Researcher: An arginine juts from a helix of the target, chemotaxis protein CheZ from Alphaproteobacteria, where a 66-residue minibinder is modelled to sit.

The target sequence is: MNDRPDLSGIGEEELADFLAFQEKVRDTNINELTLLATDYLNHFNEIVMTLEMIPDMPELLEDAKEWHPKGYQEHMLDSTFSDRELAAEAYNHVPNKFRAPFEQTISQIDNLIATTIDRIEGDLAQGNMDLVRENATALSRVIQQLMDVAGGIINGSAKTMEQSEIDIMIG

The starting binder is: SEEREALEEAFRETAMQILEIGSPPGRIIVEALWELFLESSETNRRLIVEVLQRILQQFEEEAAQQ

Here is the predicted structure of the unmutated complex.
């Protein structure tokens, strides 16, 4: 039941480095299959909840505007996660096959959050509460789906590892 | 490339189904995901199509409950 991520295509040196580091994270809250931890995704939970509440509590826009992107290693080192230092170090050993799509997904989440805040601010300035609700609802749904994608990468179950191209096209 | 073209077709087909349901957030979602698709690497284009497909399924379930 182990080894769910597809490790094909990873160069021998990168793979050896990854496999050697896996033993260090065994019995921690860091996923040994990828060397990533879902604790990072908590960085987004508060802002997503805030965005969803703005249509009913517009004053929360000011809280939303204080949110800013934070990279994986910075988040871990700033957090109270018990394995925070190991998680930050382990990140350097995540194969590019997992890290690259993970980092692009995070960048897309960051950009979409910023876009959502900007649109809601404009909608509020125009007094268009219907559009405030439509943007908040629609874009929060997309953000949450991208967070699920990132979680799948962390758990080693995402299709980013080229296991099933056909499933995507069939649908 | 052939893969990109297949993913674009899958995106278009899924987006048309979302827009046919006609829920208010559908157009906003399709437009946002298309922009993400255009800037994505090959690997992440697959993920964007998957996201759109999951959202279609959510809308179908919501419509069936009405």
């Amino acid at each position: 039941m182990n080894d769910r991520p597809d490790l094909s295509g990873i160069g021998e040196e990168e793979l050896a480095d990854f496999l050697a580091f896996q033993e260090k994270v065994r019995d921690t809250n860091i996923n040994e299959l990828t060397l990533l931890a879902t604790d990072y995704l908590n960085h987004f939970n508060e802002i997503v909840m805030t965005l969803e509440m703005i249509p009913d509590m517009p004053e929360l826009l000011e809280d939303a505007k204080e949110w800013h992107p934070k990279g994986y290693q910075e988040h871990m080192l700033d957090s109270t996660f018990s394995d925070r230092e190991l998680a930050a170090e382990a990140y350097n050993h995540v194969p590019n096959k997992f890290r690259a799509p993970f980092e692009q997904t995070i960048s897309q989440i960051d950009n979409l959050i910023a876009t959502t805040i900007d649109r809601i601010e404009g909608d509020l300035a125009q007094g268009n509460m219907d559009l405030v609700r439509e943007n908040a609802t629609a874009l929060s749904r997309v953000i949450q789906q991208l967070m699920d994608v990132a979680g799948g990468i962390i758990n080693g179950s995402a299709k980013t590892m080229e296991q099933s191209e056909i499933d995507i096209m069939i649908g | 490339s052939e893969e990109r073209e297949a993913l674009e077709e899958a995106f278009r087909e899924t987006a048309m189904q979302i827009l046919e349901i006609g829920s208010p957030p559908g157009r906003i979602i399709v437009e946002a995901l298309w922009e993400l698709f255009l800037e994505s690497s090959e690997t992440n284009r697959r993920l964007i199509v998957e996201v759109l497909q999951r959202i279609l399924q959510q809308f179908e379930e919501e419509a069936a409950q009405q």

How do they meet?

Modeller: All structures and binding outcomes here come from computation, not measurement. Residues numbered above 100 belong to the target, the rest to the binder. That arginine, Arg141, and nearby Gln145 meet binder helix 3. Helix 2 covers a nonpolar patch at Ala138, Leu139 and Val142, while the connecting loop hydrogen-bonds to Gln104 and Gln108.

Researcher: What does Pro24→Arg in helix 2 do?

Modeller: Predicted binding is much weaker. Arginine keeps proline's contact with Glu134 and adds a salt bridge, but the binder shifts, losing backbone hydrogen bonds to Gln104 and Leu36's contact with Gln108. Those losses may outweigh the gains.

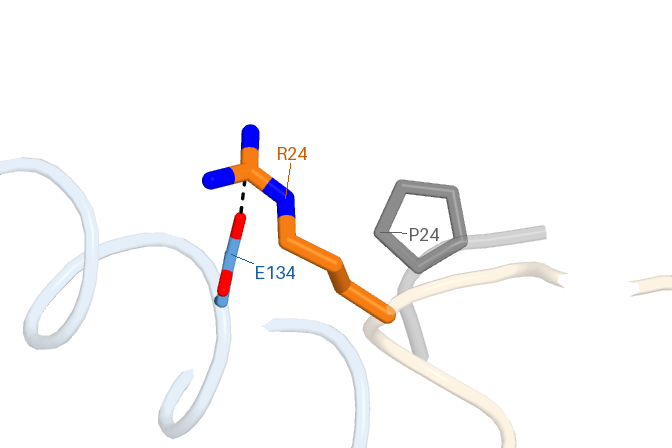
Pro24→Arg beside Glu134, with the old side chain gray, the new one orange and target residues blue. Throughout, dashed lines are the polar contacts of just the one model drawn; a bond that most other predictions lack is treated as absent in the text.

Researcher: And Ser40→Thr, in the loop?

Modeller: This mutant has far weaker predicted binding. Serine hydrogen-bonds to Gln108, and threonine also reaches Gln104, but Glu39 and Ser41 lose their backbone bonds to Gln104. The extra methyl group may distort the loop.

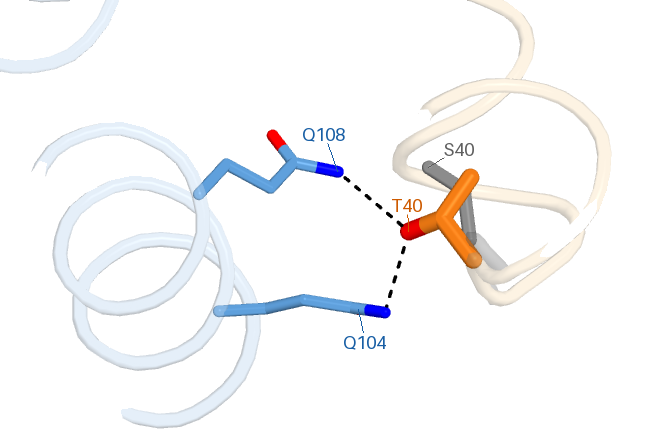
Ser40→Thr with target Gln104 and Gln108.

Researcher: How does Ile55→His in helix 3 fare?

Modeller: Predicted binding weakens sharply. Isoleucine rests against Arg141 and Gln145, whereas the mutant cannot be placed reliably. A polar ring probably fits poorly against the carbon stems of those side chains.

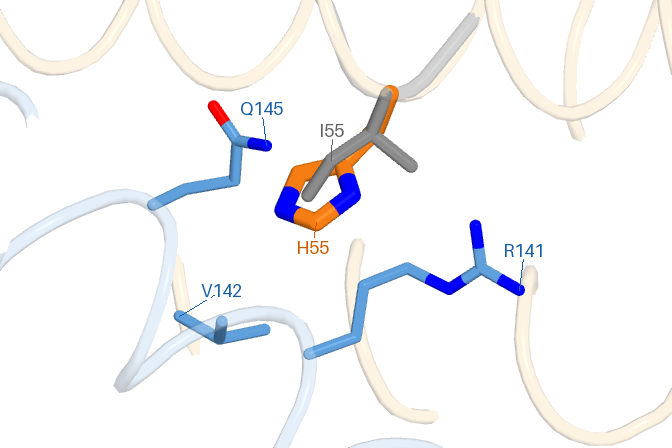
Ile55→His overlaid on the earlier pose, near target Arg141, Val142 and Gln145.

Researcher: What about Pro25→Val in helix 2?

Modeller: It gives much weaker predicted binding. Proline touches Ala138, and with valine the docking becomes uncertain. Valine branches next to the backbone, which may be awkward here.

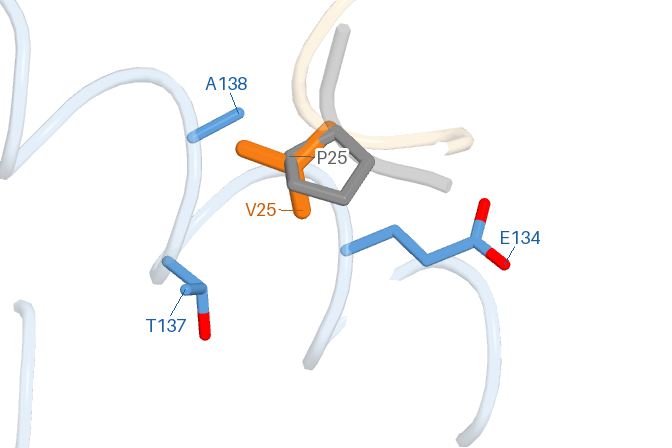
Pro25→Val overlaid on the earlier pose, near target Glu134, Thr137 and Ala138.

Researcher: Does Leu47→Ile in helix 3 change anything?

Modeller: Predicted binding becomes far weaker. Leucine lies against Val149 and Thr160, while its isomer yields no trustworthy arrangement. Both are hydrophobic, so shape seems to matter.

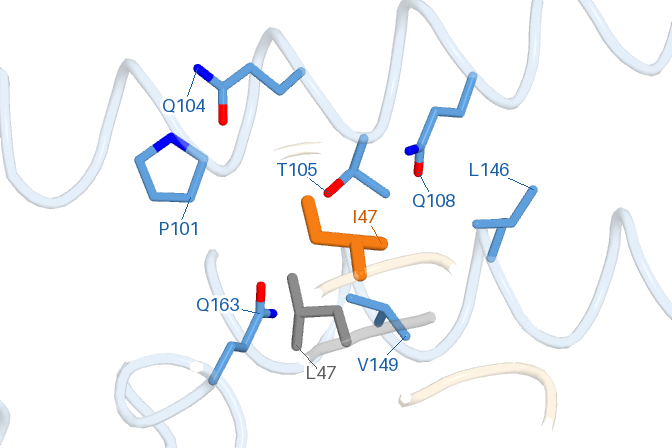
Leu47→Ile amid target residues including Thr105, Leu146 and Val149.

Researcher: And Asn44→Leu, early in that helix?

Modeller: Binding is predicted to be much weaker. Asparagine hydrogen-bonds to Thr105 and the backbone of Pro101. Leucine's side chain can do neither, which may explain why the mutant has no clear placement.

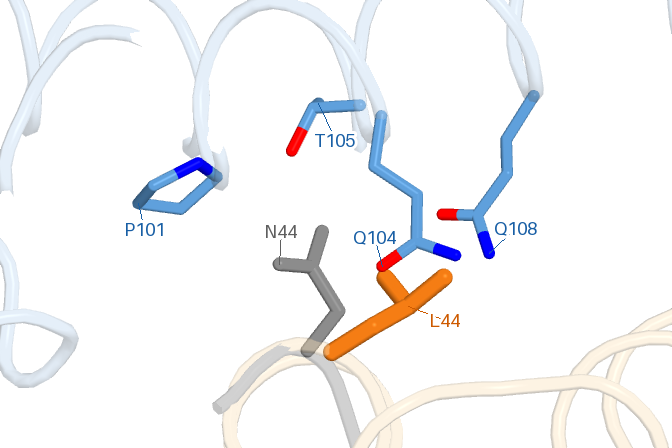
Asn44→Leu overlaid on the earlier pose, near target Pro101, Gln104 and Thr105.

Researcher: What comes of Leu36→Ser in helix 2?

Modeller: Far weaker predicted binding. Leucine leans on Gln108, and serine leaves the complex poorly defined. A small polar group presumably cannot cover the same surface.

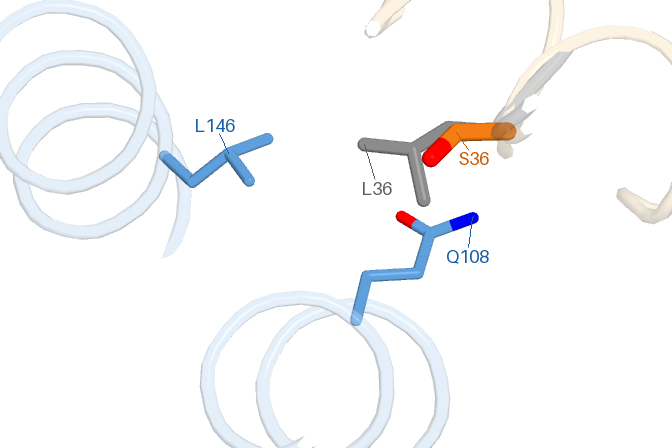
Leu36→Ser overlaid on the earlier pose, near target Gln108 and Leu146.

Researcher: What about Gln58→Glu in helix 3?

Modeller: Predicted binding is much stronger, and this mutant replaces the starting design as the current lead. Glutamine hydrogen-bonds to Arg141; glutamate forms a salt bridge with it and a hydrogen bond to Gln145. A negative charge with nearly the same shape plausibly suits both partners.

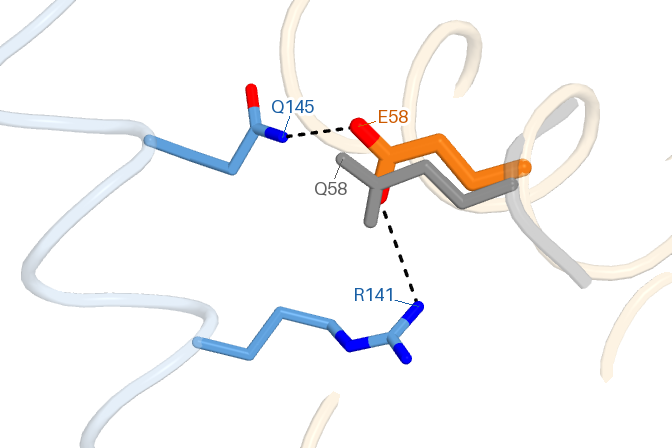
Gln58→Glu with target Arg141 and Gln145.

Researcher: On that lead, what does Asn44→Asp do?

Modeller: It greatly weakens predicted binding. The bonds to Pro101 and Thr105 give way to one with Gln108, and the binder shifts. Like leucine, aspartate lacks the amide's hydrogen-bond donor, which a backbone carbonyl needs, so that donor looks important.

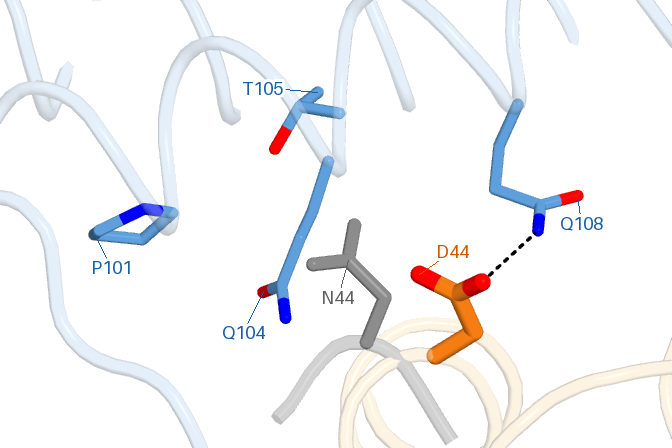
Asn44→Asp with target Pro101, Gln104, Thr105 and Gln108.

Researcher: And Glu58→Tyr?

Modeller: Predicted binding is far weaker than the current lead's. Glutamate's links to Arg141 and Gln145 give way to an unreliable model. Tyrosine is bulkier than either glutamate or glutamine and uncharged, and both differences could contribute.

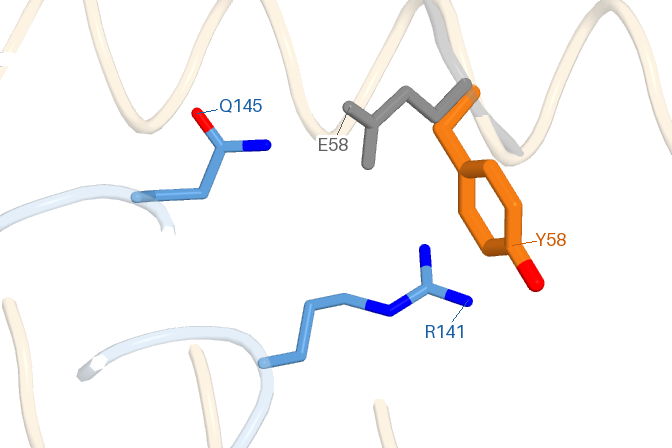
Glu58→Tyr overlaid on the earlier pose, near target Arg141 and Gln145.

Researcher: How does Arg46→His in helix 3 compare?

Modeller: Predicted binding is about the same, so arginine stays. It only grazes Lys159, while histidine settles against Met161. This looks like an exchange of peripheral contacts.

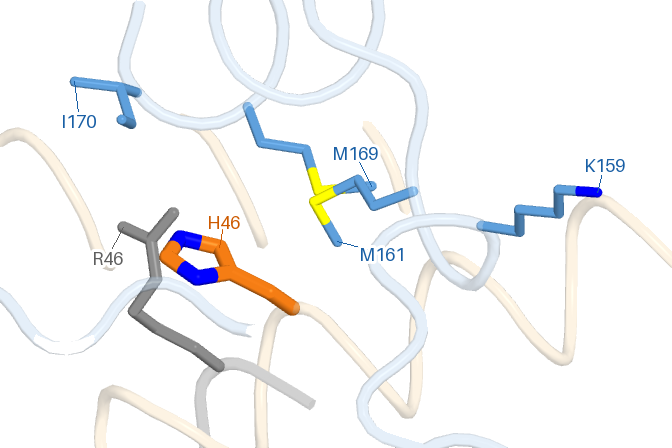
Arg46→His near target residues including Lys159 and Met161.

Researcher: What happens with Ile29→Ala in helix 2?

Modeller: Predicted binding is stronger, and Ala29 joins Glu58 in the current lead. Isoleucine presses against Ala138 and Val142, which alanine merely brushes. Meanwhile Pro25 gains contacts with Glu134 and Thr137, and Ile55 with Val142, although Glu58 loses its salt bridge. The smaller side chain may let its neighbours settle closer.

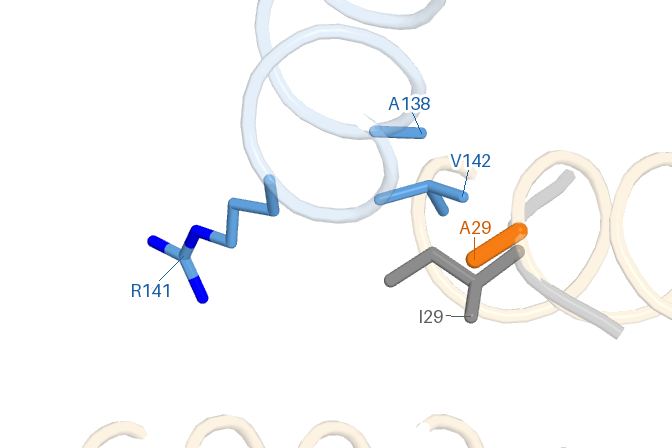
Ile29→Ala with target Ala138, Arg141 and Val142.

Researcher: From there, what about Ile55→Lys?

Modeller: That replacement makes predicted binding much weaker. Isoleucine now touches Arg141, Val142 and Gln145; lysine gives no dependable docking. As with histidine, lost nonpolar packing is a likely cause, perhaps compounded by repulsion from Arg141.

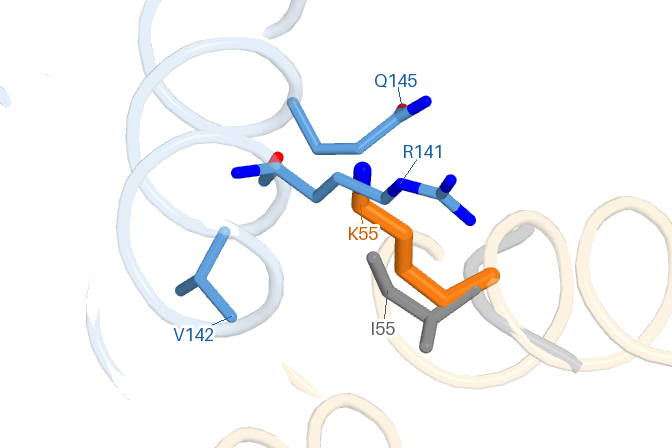
Ile55→Lys overlaid on the earlier pose, near target Arg141, Val142 and Gln145.

Researcher: And Ile28→Arg in helix 2?

Modeller: Much weaker binding is predicted. Isoleucine nestles among Glu134, Asn135, Ala138 and Leu139, whereas the mutant's position is uncertain. A long charged side chain probably cannot fill this largely nonpolar spot, even with a glutamate nearby.

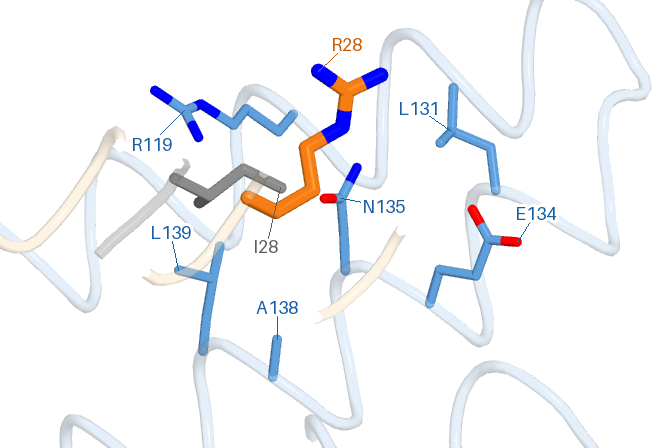
Ile28→Arg amid target residues including Glu134, Asn135, Ala138 and Leu139.

Researcher: What does Pro25→Gln do?

Modeller: It leaves predicted binding essentially unchanged and is not kept. Glutamine retains proline's contacts with Glu134, Thr137 and Ala138 and hydrogen-bonds to Glu134, while Glu58's salt bridge returns. The contacts do not explain why no gain follows.

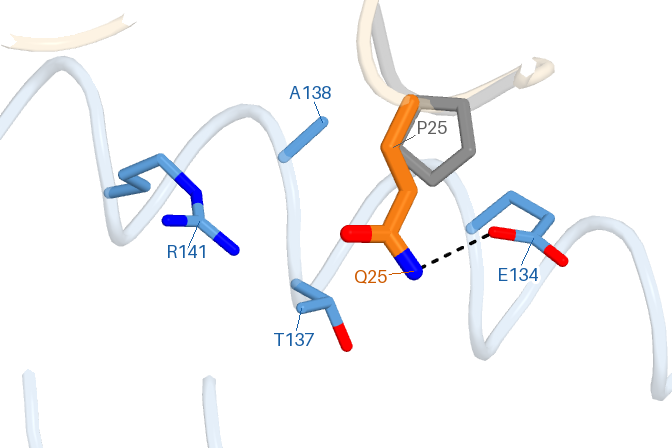
Pro25→Gln with target Glu134, Thr137, Ala138 and Arg141.

Researcher: And Pro25→Glu?

Modeller: Predicted binding holds roughly level, so proline stays. Glutamate touches Thr137 and Ala138 but not Glu134; elsewhere Leu47 meets Thr160 and Glu58 pairs with Arg141. Both tolerated replacements lack valine's early branch, but valine belongs to a different background, so the comparison is loose.

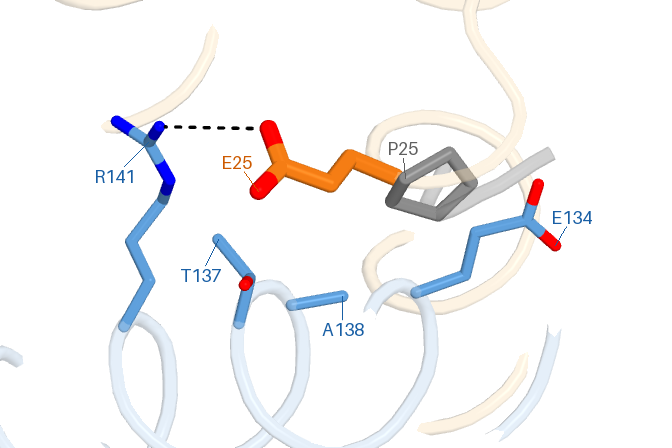
Pro25→Glu with target Glu134, Thr137, Ala138 and Arg141.

Researcher: How does Pro24→Arg fare on the current lead?

Modeller: Here predicted binding hardly changes, and proline is retained. Arginine adds a salt bridge to Glu134 and touches Leu131, while Pro25 loses Thr137. The Gln104 bonds survive this time, which may be why the same replacement costs so much less than in the starting design.

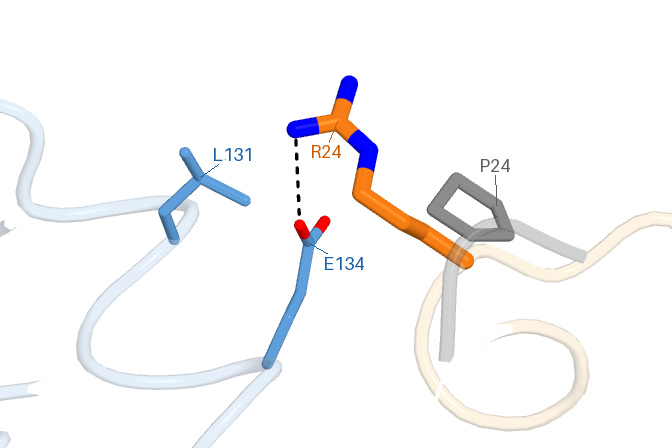
Pro24→Arg with target Leu131 and Glu134.

Researcher: What about Leu36→Trp?

Modeller: Predicted binding turns far weaker. Leucine's fit against Gln108 gives way to an ill-defined complex. With serine also unfavourable, the position seems to need a medium-sized hydrophobic group.

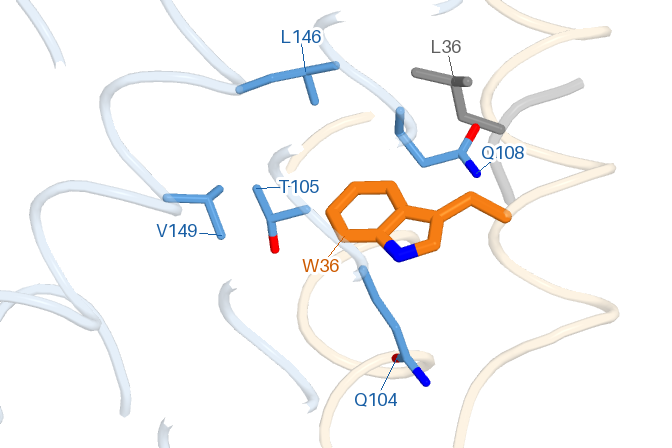
Leu36→Trp overlaid on the earlier pose, near target Gln108, Leu146 and Val149.

Researcher: And Arg54→Pro in helix 3?

Modeller: Predicted binding is similar, and the current lead stands. Both residues touch Gln145, and the mutant regains Leu47's contact with Thr160 and Glu58's salt bridge. Proline usually disrupts helices, so this tolerance deserves caution.

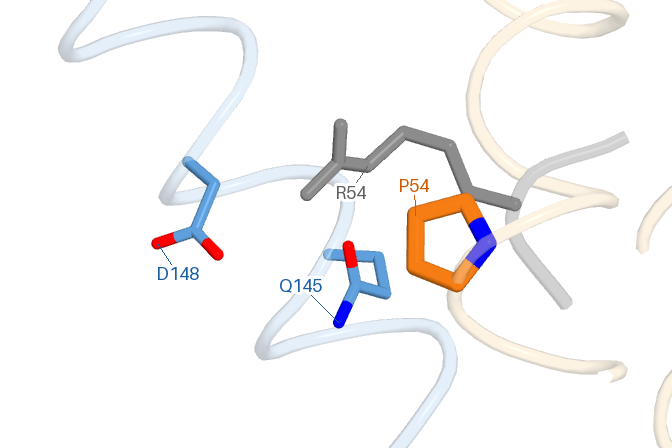
Arg54→Pro with target Gln145 and Asp148.

Researcher: Which design comes out best overall?

Modeller: Ile29→Ala + Gln58→Glu, with a confidently modelled interface and much stronger predicted binding than the start.

Its sequence is: SEEREALEEAFRETAMQILEIGSPPGRIAVEALWELFLESSETNRRLIVEVLQRILQEFEEEAAQQ

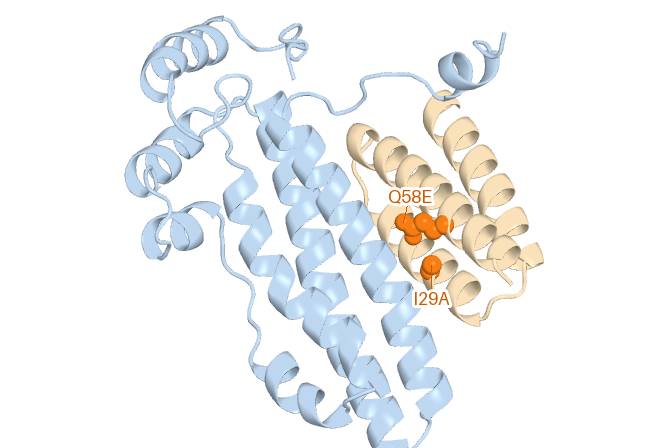
The final complex, with the target pale blue, the binder pale orange, and Ala29 and Glu58 as orange spheres.

Researcher: What does this target want from a binder?

Modeller: The predictions favor closely fitted aliphatic side chains: Ile28 against Ala138 and Leu139, Leu36 against Gln108, Leu47 against Val149, and Ile55 against Arg141, Val142 and Gln145. At position 29 they prefer small alanine to isoleucine.

Polar contacts flank that packing. At one end, Asn44 bonds to Pro101 and Thr105, and the Ser40 loop holds Gln104 and Gln108. At the other, Phe59 and Glu62 engage Arg141, though no mutant probes them, and glutamate is favored at 58. Its hydrogen bond to Gln145 persists in the final design, while its salt bridge comes and goes.

Positions 46 and 54 tolerate the replacements seen, as do 24 and 25 in the final background, without benefit. The predictions argue against polar, oversized or differently branched residues at the aliphatic positions, against losing Asn44's amide or putting a large ring at 58, and against new contacts that cost the backbone bonds to Gln104.